A binder for this site has to grip the face of a β-sheet where aliphatic and aromatic side chains lie among hydroxyls and charged groups. Covering nonpolar surface is generally favorable, but any polar group stripped of its water needs a new partner. The target is a Micrococcaceae protein annotated "Sporulation and spore germination", or possibly one domain of it.

Target sequence: MTAYYVLLDDGGSNGVRFGCNDSLVGMDSAAPDSDPLPAAIGALLQGTGGAGMPGPGAGPAREMYNALADSGLKFLSGSFDGTTVTVYLAGALSLGGVCDIPRVEAQLTQTAVAAVGAIRAEIYVNGQPLKEALRQD

The starting design is an 81-residue minibinder that meets the sheet with two helices.

Starting sequence: SPYNFRIKLTPSQMDFALSILAFIYRPEGGRMTKDEFLRMFLELAEVAIEQAKKAGREGEEKNRIVYTSDEAWSAFLRRIQ

The two are predicted to dock like this:
């Protein structure tokens, strides 16, 4: 399974460029014993896995960043209809700044999509679409 | 069932949990089992209690009602009718 983390201001050099000139970077781990979706999302929400680990690439050693590390979110349920993966989360979002908005969205979306091979993701926090939940933080 | 509990919640905390689970149930077409409901209900109840604590609403503890797992399930079934 793959969980997605951030290299701050990497400009796409070591991953997919997004947001505030960051790179989105996948960290592979052993296949879970169970459903890959709750396993992959759970890794992000527990603040473990790739966060704080050295990132790929040349130059000064840079740790991977997890914008979800300080949030109190829990995975409730997920489903996949063959096109869209839907993820229901509950708890509190905690953002360090405005650039964490695209980071949270990219990390959750790409991790969910990759877990099940979806085309798109729909993510809910406490019954609200993720974009709405991010505005209220 | 591995989920057999008694929990104290205010009516608003109960409504928070049931409203979210009713939302999840409707998009999924009614495939939620009792055990899946009770697992998610406990997670949402903990969220609601923690949110009240962070908001300084611990004084509402005197308004809490004891719910059993069976009562929570029955309340949910009535909610989604």

Nothing here is measured in a laboratory: the structures are computed, and each effect is judged from the modelled interface. Every mutant alters the binder and is compared with the baseline, the best design up to that point.

## Mutant 1: T33->S

Binder T33 lies in a loop and makes no lasting contact with the target. Does changing it to serine matter?

Prediction: The mutation is expected to reduce affinity. The binder can no longer be placed reliably on the target, a result the contacts do not explain.

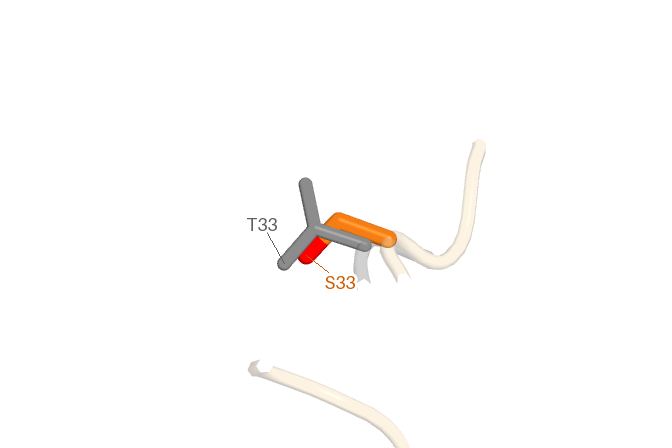
T33->S, with the old side chain gray and the new one orange; target residues, blue in close-ups, are too distant to appear here. Only one of the repeated predictions is pictured each time, with dashes for its possible hydrogen bonds; only those that persist from model to model count as bonds in the text.

## Mutant 2: R39->Q

On binder helix 2, R39 hydrogen-bonds to the backbone of target L76. What happens with glutamine?

Prediction: Lower affinity is expected, and the modelled complex becomes uncertain. Glutamine can donate hydrogen bonds too, but it may be too short to reach this backbone.

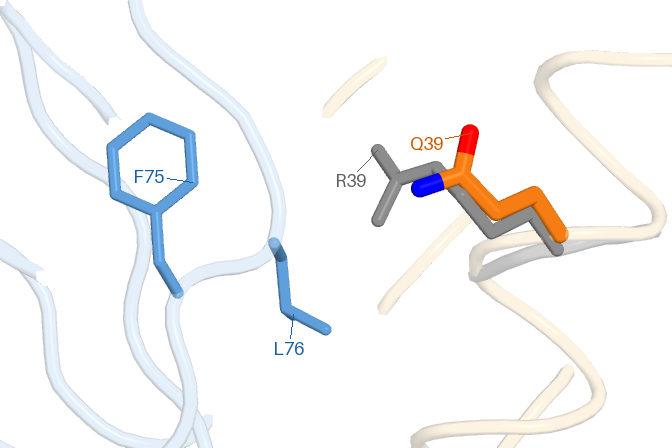
R39->Q beside target F75 and L76.

## Mutant 3: I20->N

I20, on binder helix 1, rests against N126 in a target loop. How does polar asparagine fare here?

Prediction: Affinity is expected to stay about the same, so I20 is retained. Asparagine keeps the contact and adds a hydrogen bond to the backbone of target G127, which may only repay the cost of dehydrating the amide.

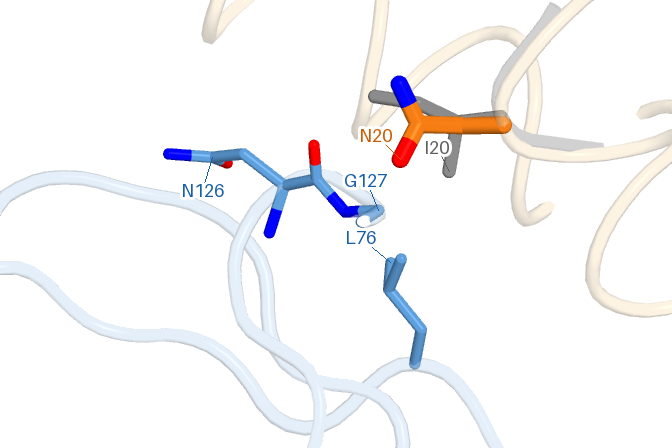
I20->N with target L76, N126 and G127.

## Mutant 4: F23->Y

The ring of F23, on binder helix 1, lies against target Y88, Y124 and G127. What does adding a hydroxyl do?

Prediction: Tyrosine is expected to reduce affinity. No dependable binding arrangement emerges, perhaps because the hydroxyl finds neither room nor a partner.

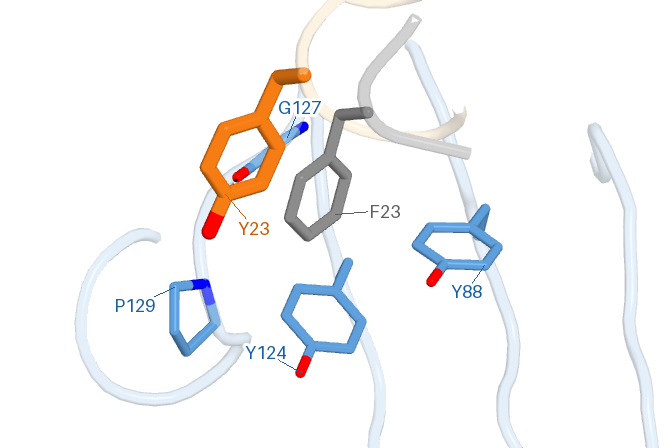
F23->Y among target Y88, Y124, G127 and P129.

## Mutant 5: M40->S

M40, on binder helix 2, contacts target L76. What follows from substituting a small, polar serine?

Prediction: A loss of affinity is expected, with the binder's placement left in doubt. Target L76 probably needs a nonpolar neighbor here, which serine cannot supply.

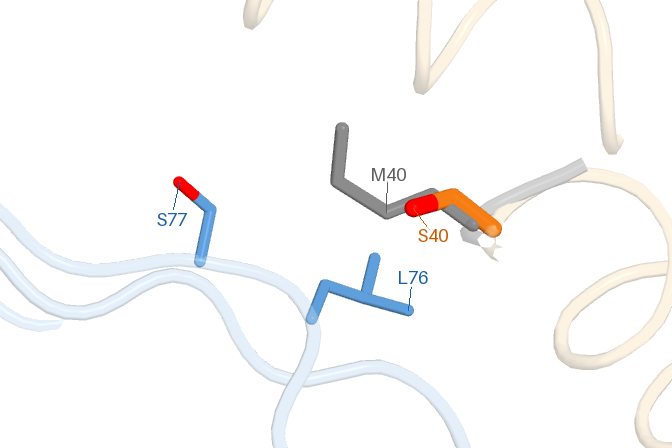
M40->S near target L76 and S77.

## Mutant 6: I24->F

Binder I24, on helix 1, leans on target Y88. How does an aromatic ring compare?

Prediction: Phenylalanine is expected to reduce affinity, and its complex cannot be modelled with confidence. The ring is hydrophobic but may be too bulky for the space.

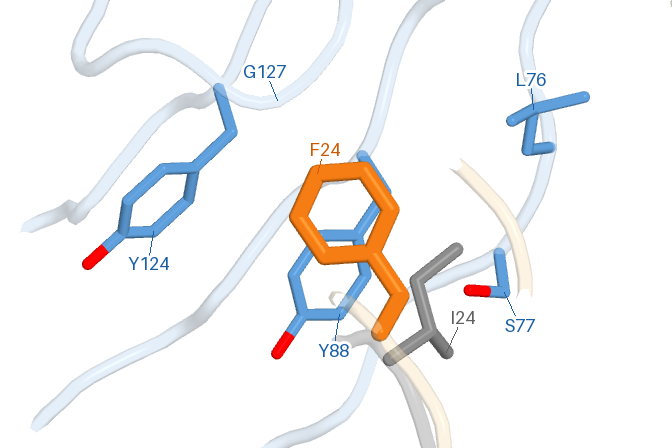
I24->F with target L76, S77, Y88, Y124 and G127.

## Mutant 7: E43->G

E43, on binder helix 2, forms a salt bridge with target K74 and touches target L76. What if its side chain is removed?

Prediction: Affinity is expected to fall, and the binder finds no convincing position. Glycine offers no side chain to cover the sheet and tends to destabilize helices, either of which could be responsible.

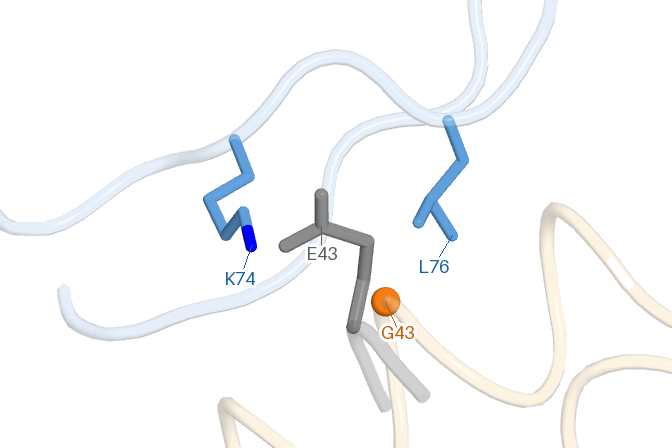
E43->G next to target K74 and L76.

## Mutant 8: L44->M

Binder L44, also on helix 2, presses against target L76. What is the effect of a longer, unbranched methionine?

Prediction: This swap is expected to reduce affinity. The docking becomes unreliable, possibly because a long side chain is hard to accommodate here.

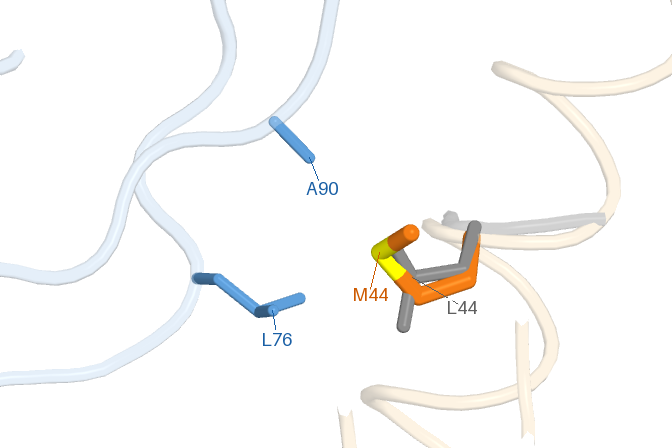
L44->M with target L76 and A90.

## Mutant 9: L44->A

Alanine cuts the same binder leucine, which contacts target L76, down to a methyl group. How does the design respond?

Prediction: The mutation is expected to enhance affinity greatly, and it enters the baseline. A44 only grazes target L76, but binder I24 now reaches that residue, and binder V47 meets target K74. Removing bulk probably lets both helices settle more snugly onto the sheet.

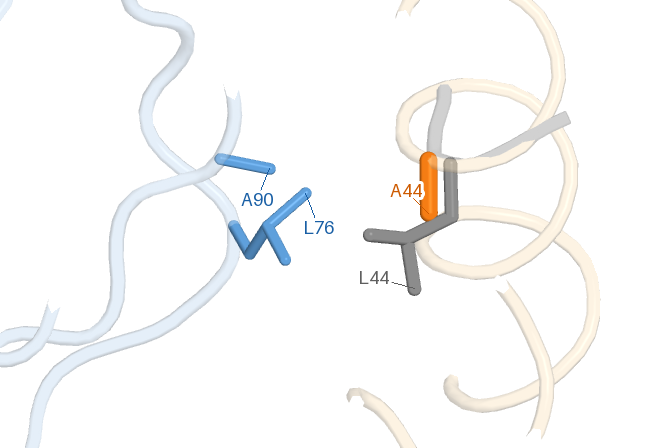
L44->A with target L76 and A90.

## Mutant 10: V47->Y

V47, on binder helix 2, sits against target K74, A90 and G91. What does tyrosine do in its place?

Prediction: A large drop in affinity is expected, and no trustworthy bound structure results. The small target residues A90 and G91 probably let the helix approach too closely to leave room for a ring.

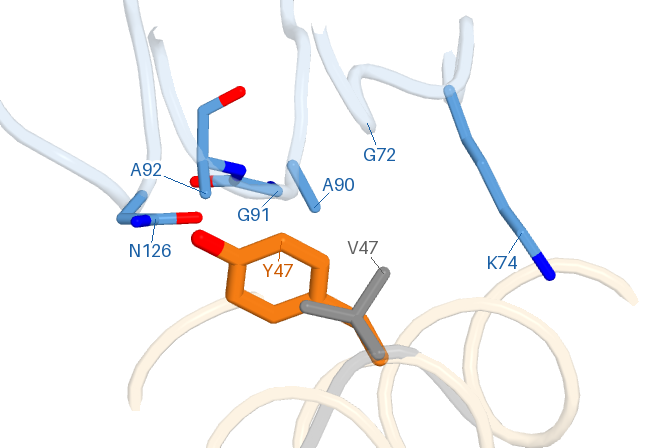
V47->Y laid onto the earlier design's pose, with target G72, K74, A90, G91, A92 and N126.

## Mutant 11: E43->I

In the baseline, binder E43 lies against target K74 and L76 and pairs with the lysine's charge. What happens when it becomes isoleucine?

Prediction: Much higher affinity is expected, and I43 joins A44 in the baseline. Isoleucine touches both target residues, although target K74 loses its salt bridges to binder positions 43 and 46 and its contact with binder V47. Nonpolar cover for the leucine and the lysine's hydrocarbon stem appears to be worth more than those charge pairs.

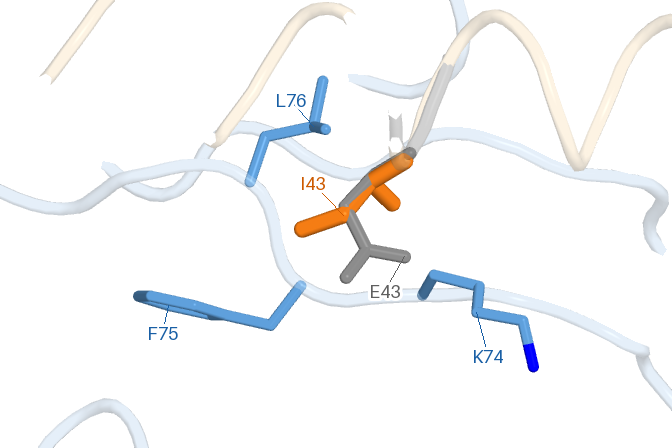
E43->I beside target K74, F75 and L76.

## Mutant 12: F23->D

Binder F23 still contacts target Y88, Y124 and G127. How does a short, negatively charged aspartate perform?

Prediction: Aspartate is expected to reduce affinity sharply. It merely brushes target N126 and G127. Binder F16 loses target N126 and binder I24 loses target L76, though binder V47 regains target K74. The phenyl ring likely anchors helix 1 against the target's tyrosines.

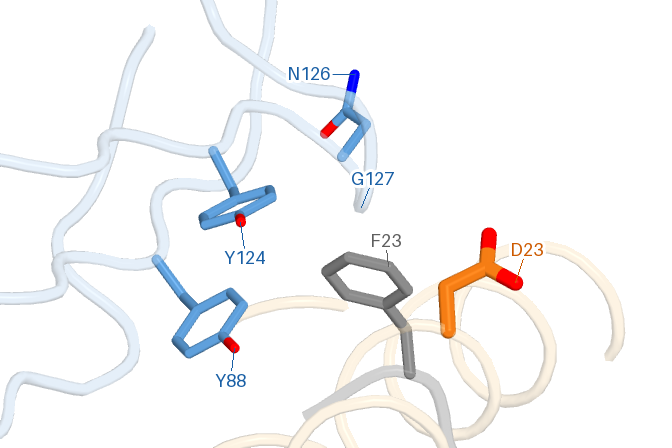
F23->D among target Y88, Y124, N126 and G127.

## Mutant 13: I24->T

Binder I24 now spans target L76 and Y88. What comes of threonine, which is also β-branched but smaller and polar?

Prediction: Affinity is expected to fall steeply. T24 keeps target Y88 but loses target L76, while binder V47 picks up target K74. The nonpolar bridge between the two strands seems to be what is missed.

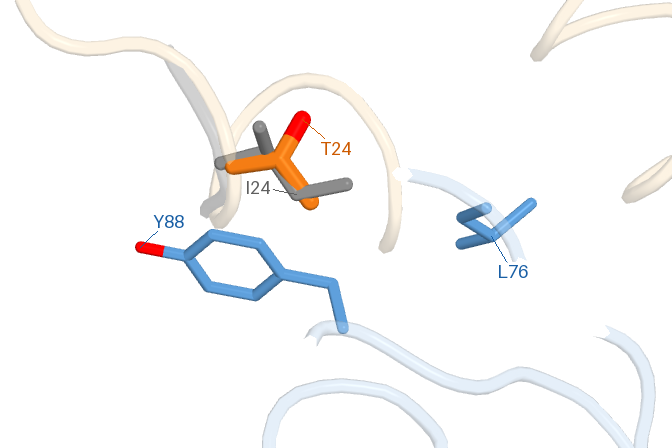
I24->T with target L76 and Y88.

## Mutant 14: M40->K

Lysine is long and flexible like binder M40, which covers target L76, but it carries a charge. What does the exchange do?

Prediction: It is expected to reduce affinity greatly. K40 still touches target L76, and both it and binder E28 hydrogen-bond to target S77, but binder R39 loses its bond to the target backbone. That loss, plus the cost of a charge beside leucine, may outweigh the new bonds.

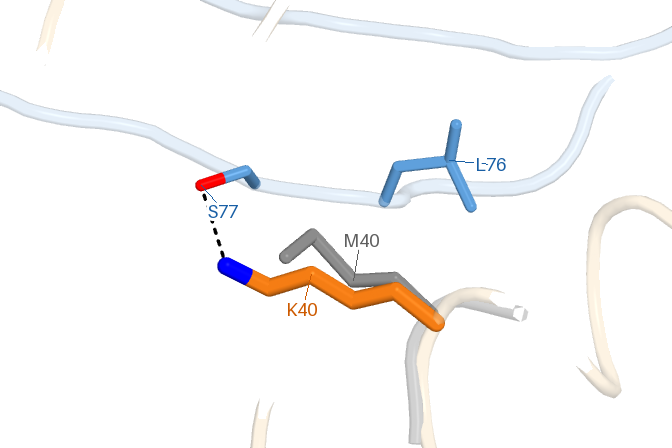
M40->K near target L76 and S77.

## Mutant 15: Q51->R

Q51, on binder helix 2, only skims target G91, A92 and N126. Does arginine make a difference?

Prediction: Essentially unchanged affinity is expected, and the baseline keeps Q51. Arginine makes just a glancing contact with target N126, suggesting that this position is peripheral.

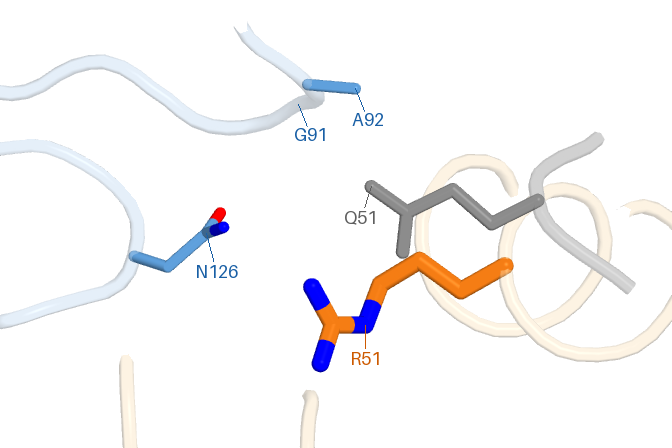
Q51->R with target G91, A92 and N126.

## Mutant 16: I24->N

Asparagine puts an amide where binder I24 contacts target L76 and Y88. Which way does affinity move, if at all?

Prediction: A large reduction is expected. N24 stays against target Y88 and hydrogen-bonds to target S77, and binder V47 gains target K74. As with threonine, the contact with target L76 disappears, and a polar bond apparently cannot replace it.

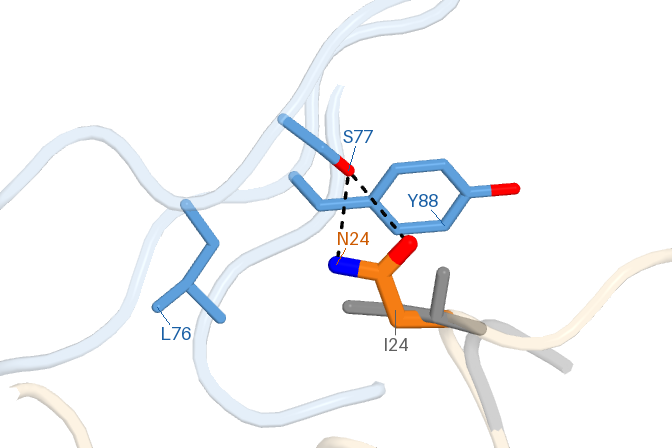
I24->N beside target L76, S77 and Y88.

## Mutant 17: I24->L

Leucine is an isomer of the binder isoleucine lying across target L76 and Y88. What is the result of moving the branch point?

Prediction: Leucine is expected to reduce affinity, though less than threonine or asparagine. Both contacts persist, so they do not explain the loss; isoleucine's shape may simply fit better.

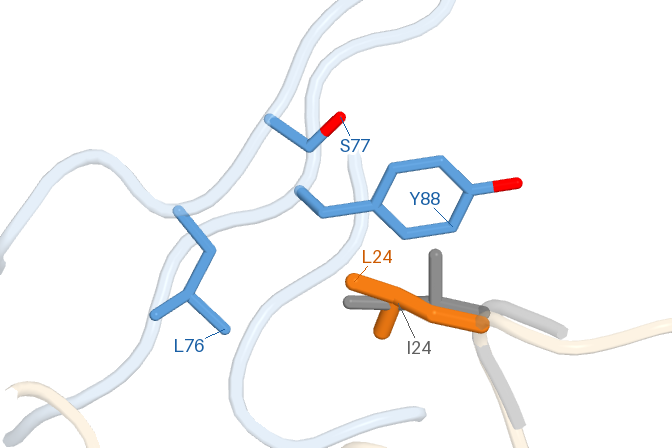
I24->L beside target L76, S77 and Y88.

## Mutant 18: P27->K

P27, on binder helix 1, has no consistent contact with the target. What does lysine do here?

Prediction: The mutation is expected to enhance affinity and is carried into the baseline. K27 lies along target Y88 and Y124 and forms a salt bridge with target E122. Binder E28 gains a hydrogen bond to target S79 and contact with target Y88, while binder V47 recovers target K74. Lysine probably suits this spot because its stem covers the rings while its tip reaches the acid; removing proline may also help reposition E28.

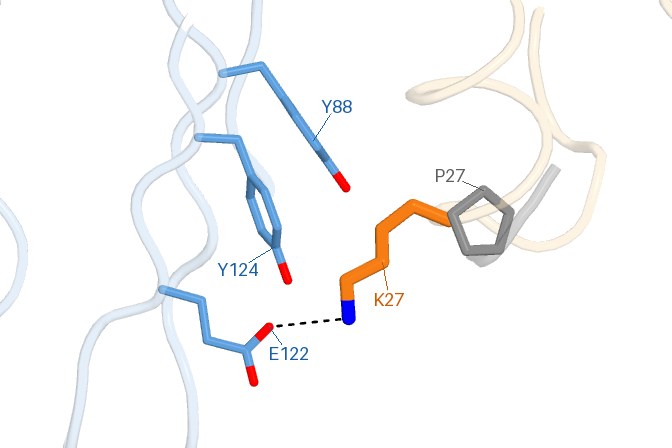
P27->K with target Y88, E122 and Y124.

## What this target wants

The best design overall is P27->K/E43->I/L44->A, with a confidently modelled interface and much higher predicted affinity than the start.

Final sequence: SPYNFRIKLTPSQMDFALSILAFIYRKEGGRMTKDEFLRMFLIAAEVAIEQAKKAGREGEEKNRIVYTSDEAWSAFLRRIQ

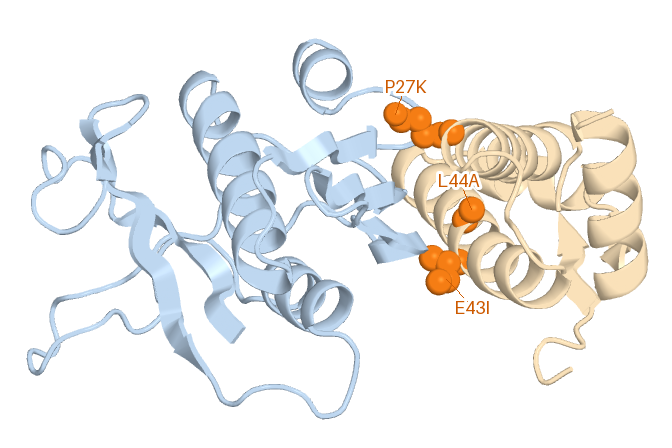
The whole final complex, with the target pale blue, the binder pale orange and the side chains that differ from the start as orange spheres.

The predictions favor a closely fitted nonpolar core. On binder helix 1, that means phenylalanine at 23 against target Y88 and Y124, and isoleucine at 24 across target L76 and Y88. On helix 2, it means methionine at 40 and isoleucine at 43 around target L76, a small alanine at 44, and a compact valine at 47 over target A90 and G91.

Around this core, they favor long polar side chains with partners in reach: binder R39 to the backbone of target L76, and binder K27 to target E122. Binder positions 20 and 51 tolerate the polar replacements tried, whereas the loop prefers T33 to serine. The predictions argue against added bulk at binder positions 23, 24 and 47, a long side chain at 44, glycine at 43, and polar or charged residues at 23, 24 and 40, even when these form new hydrogen bonds.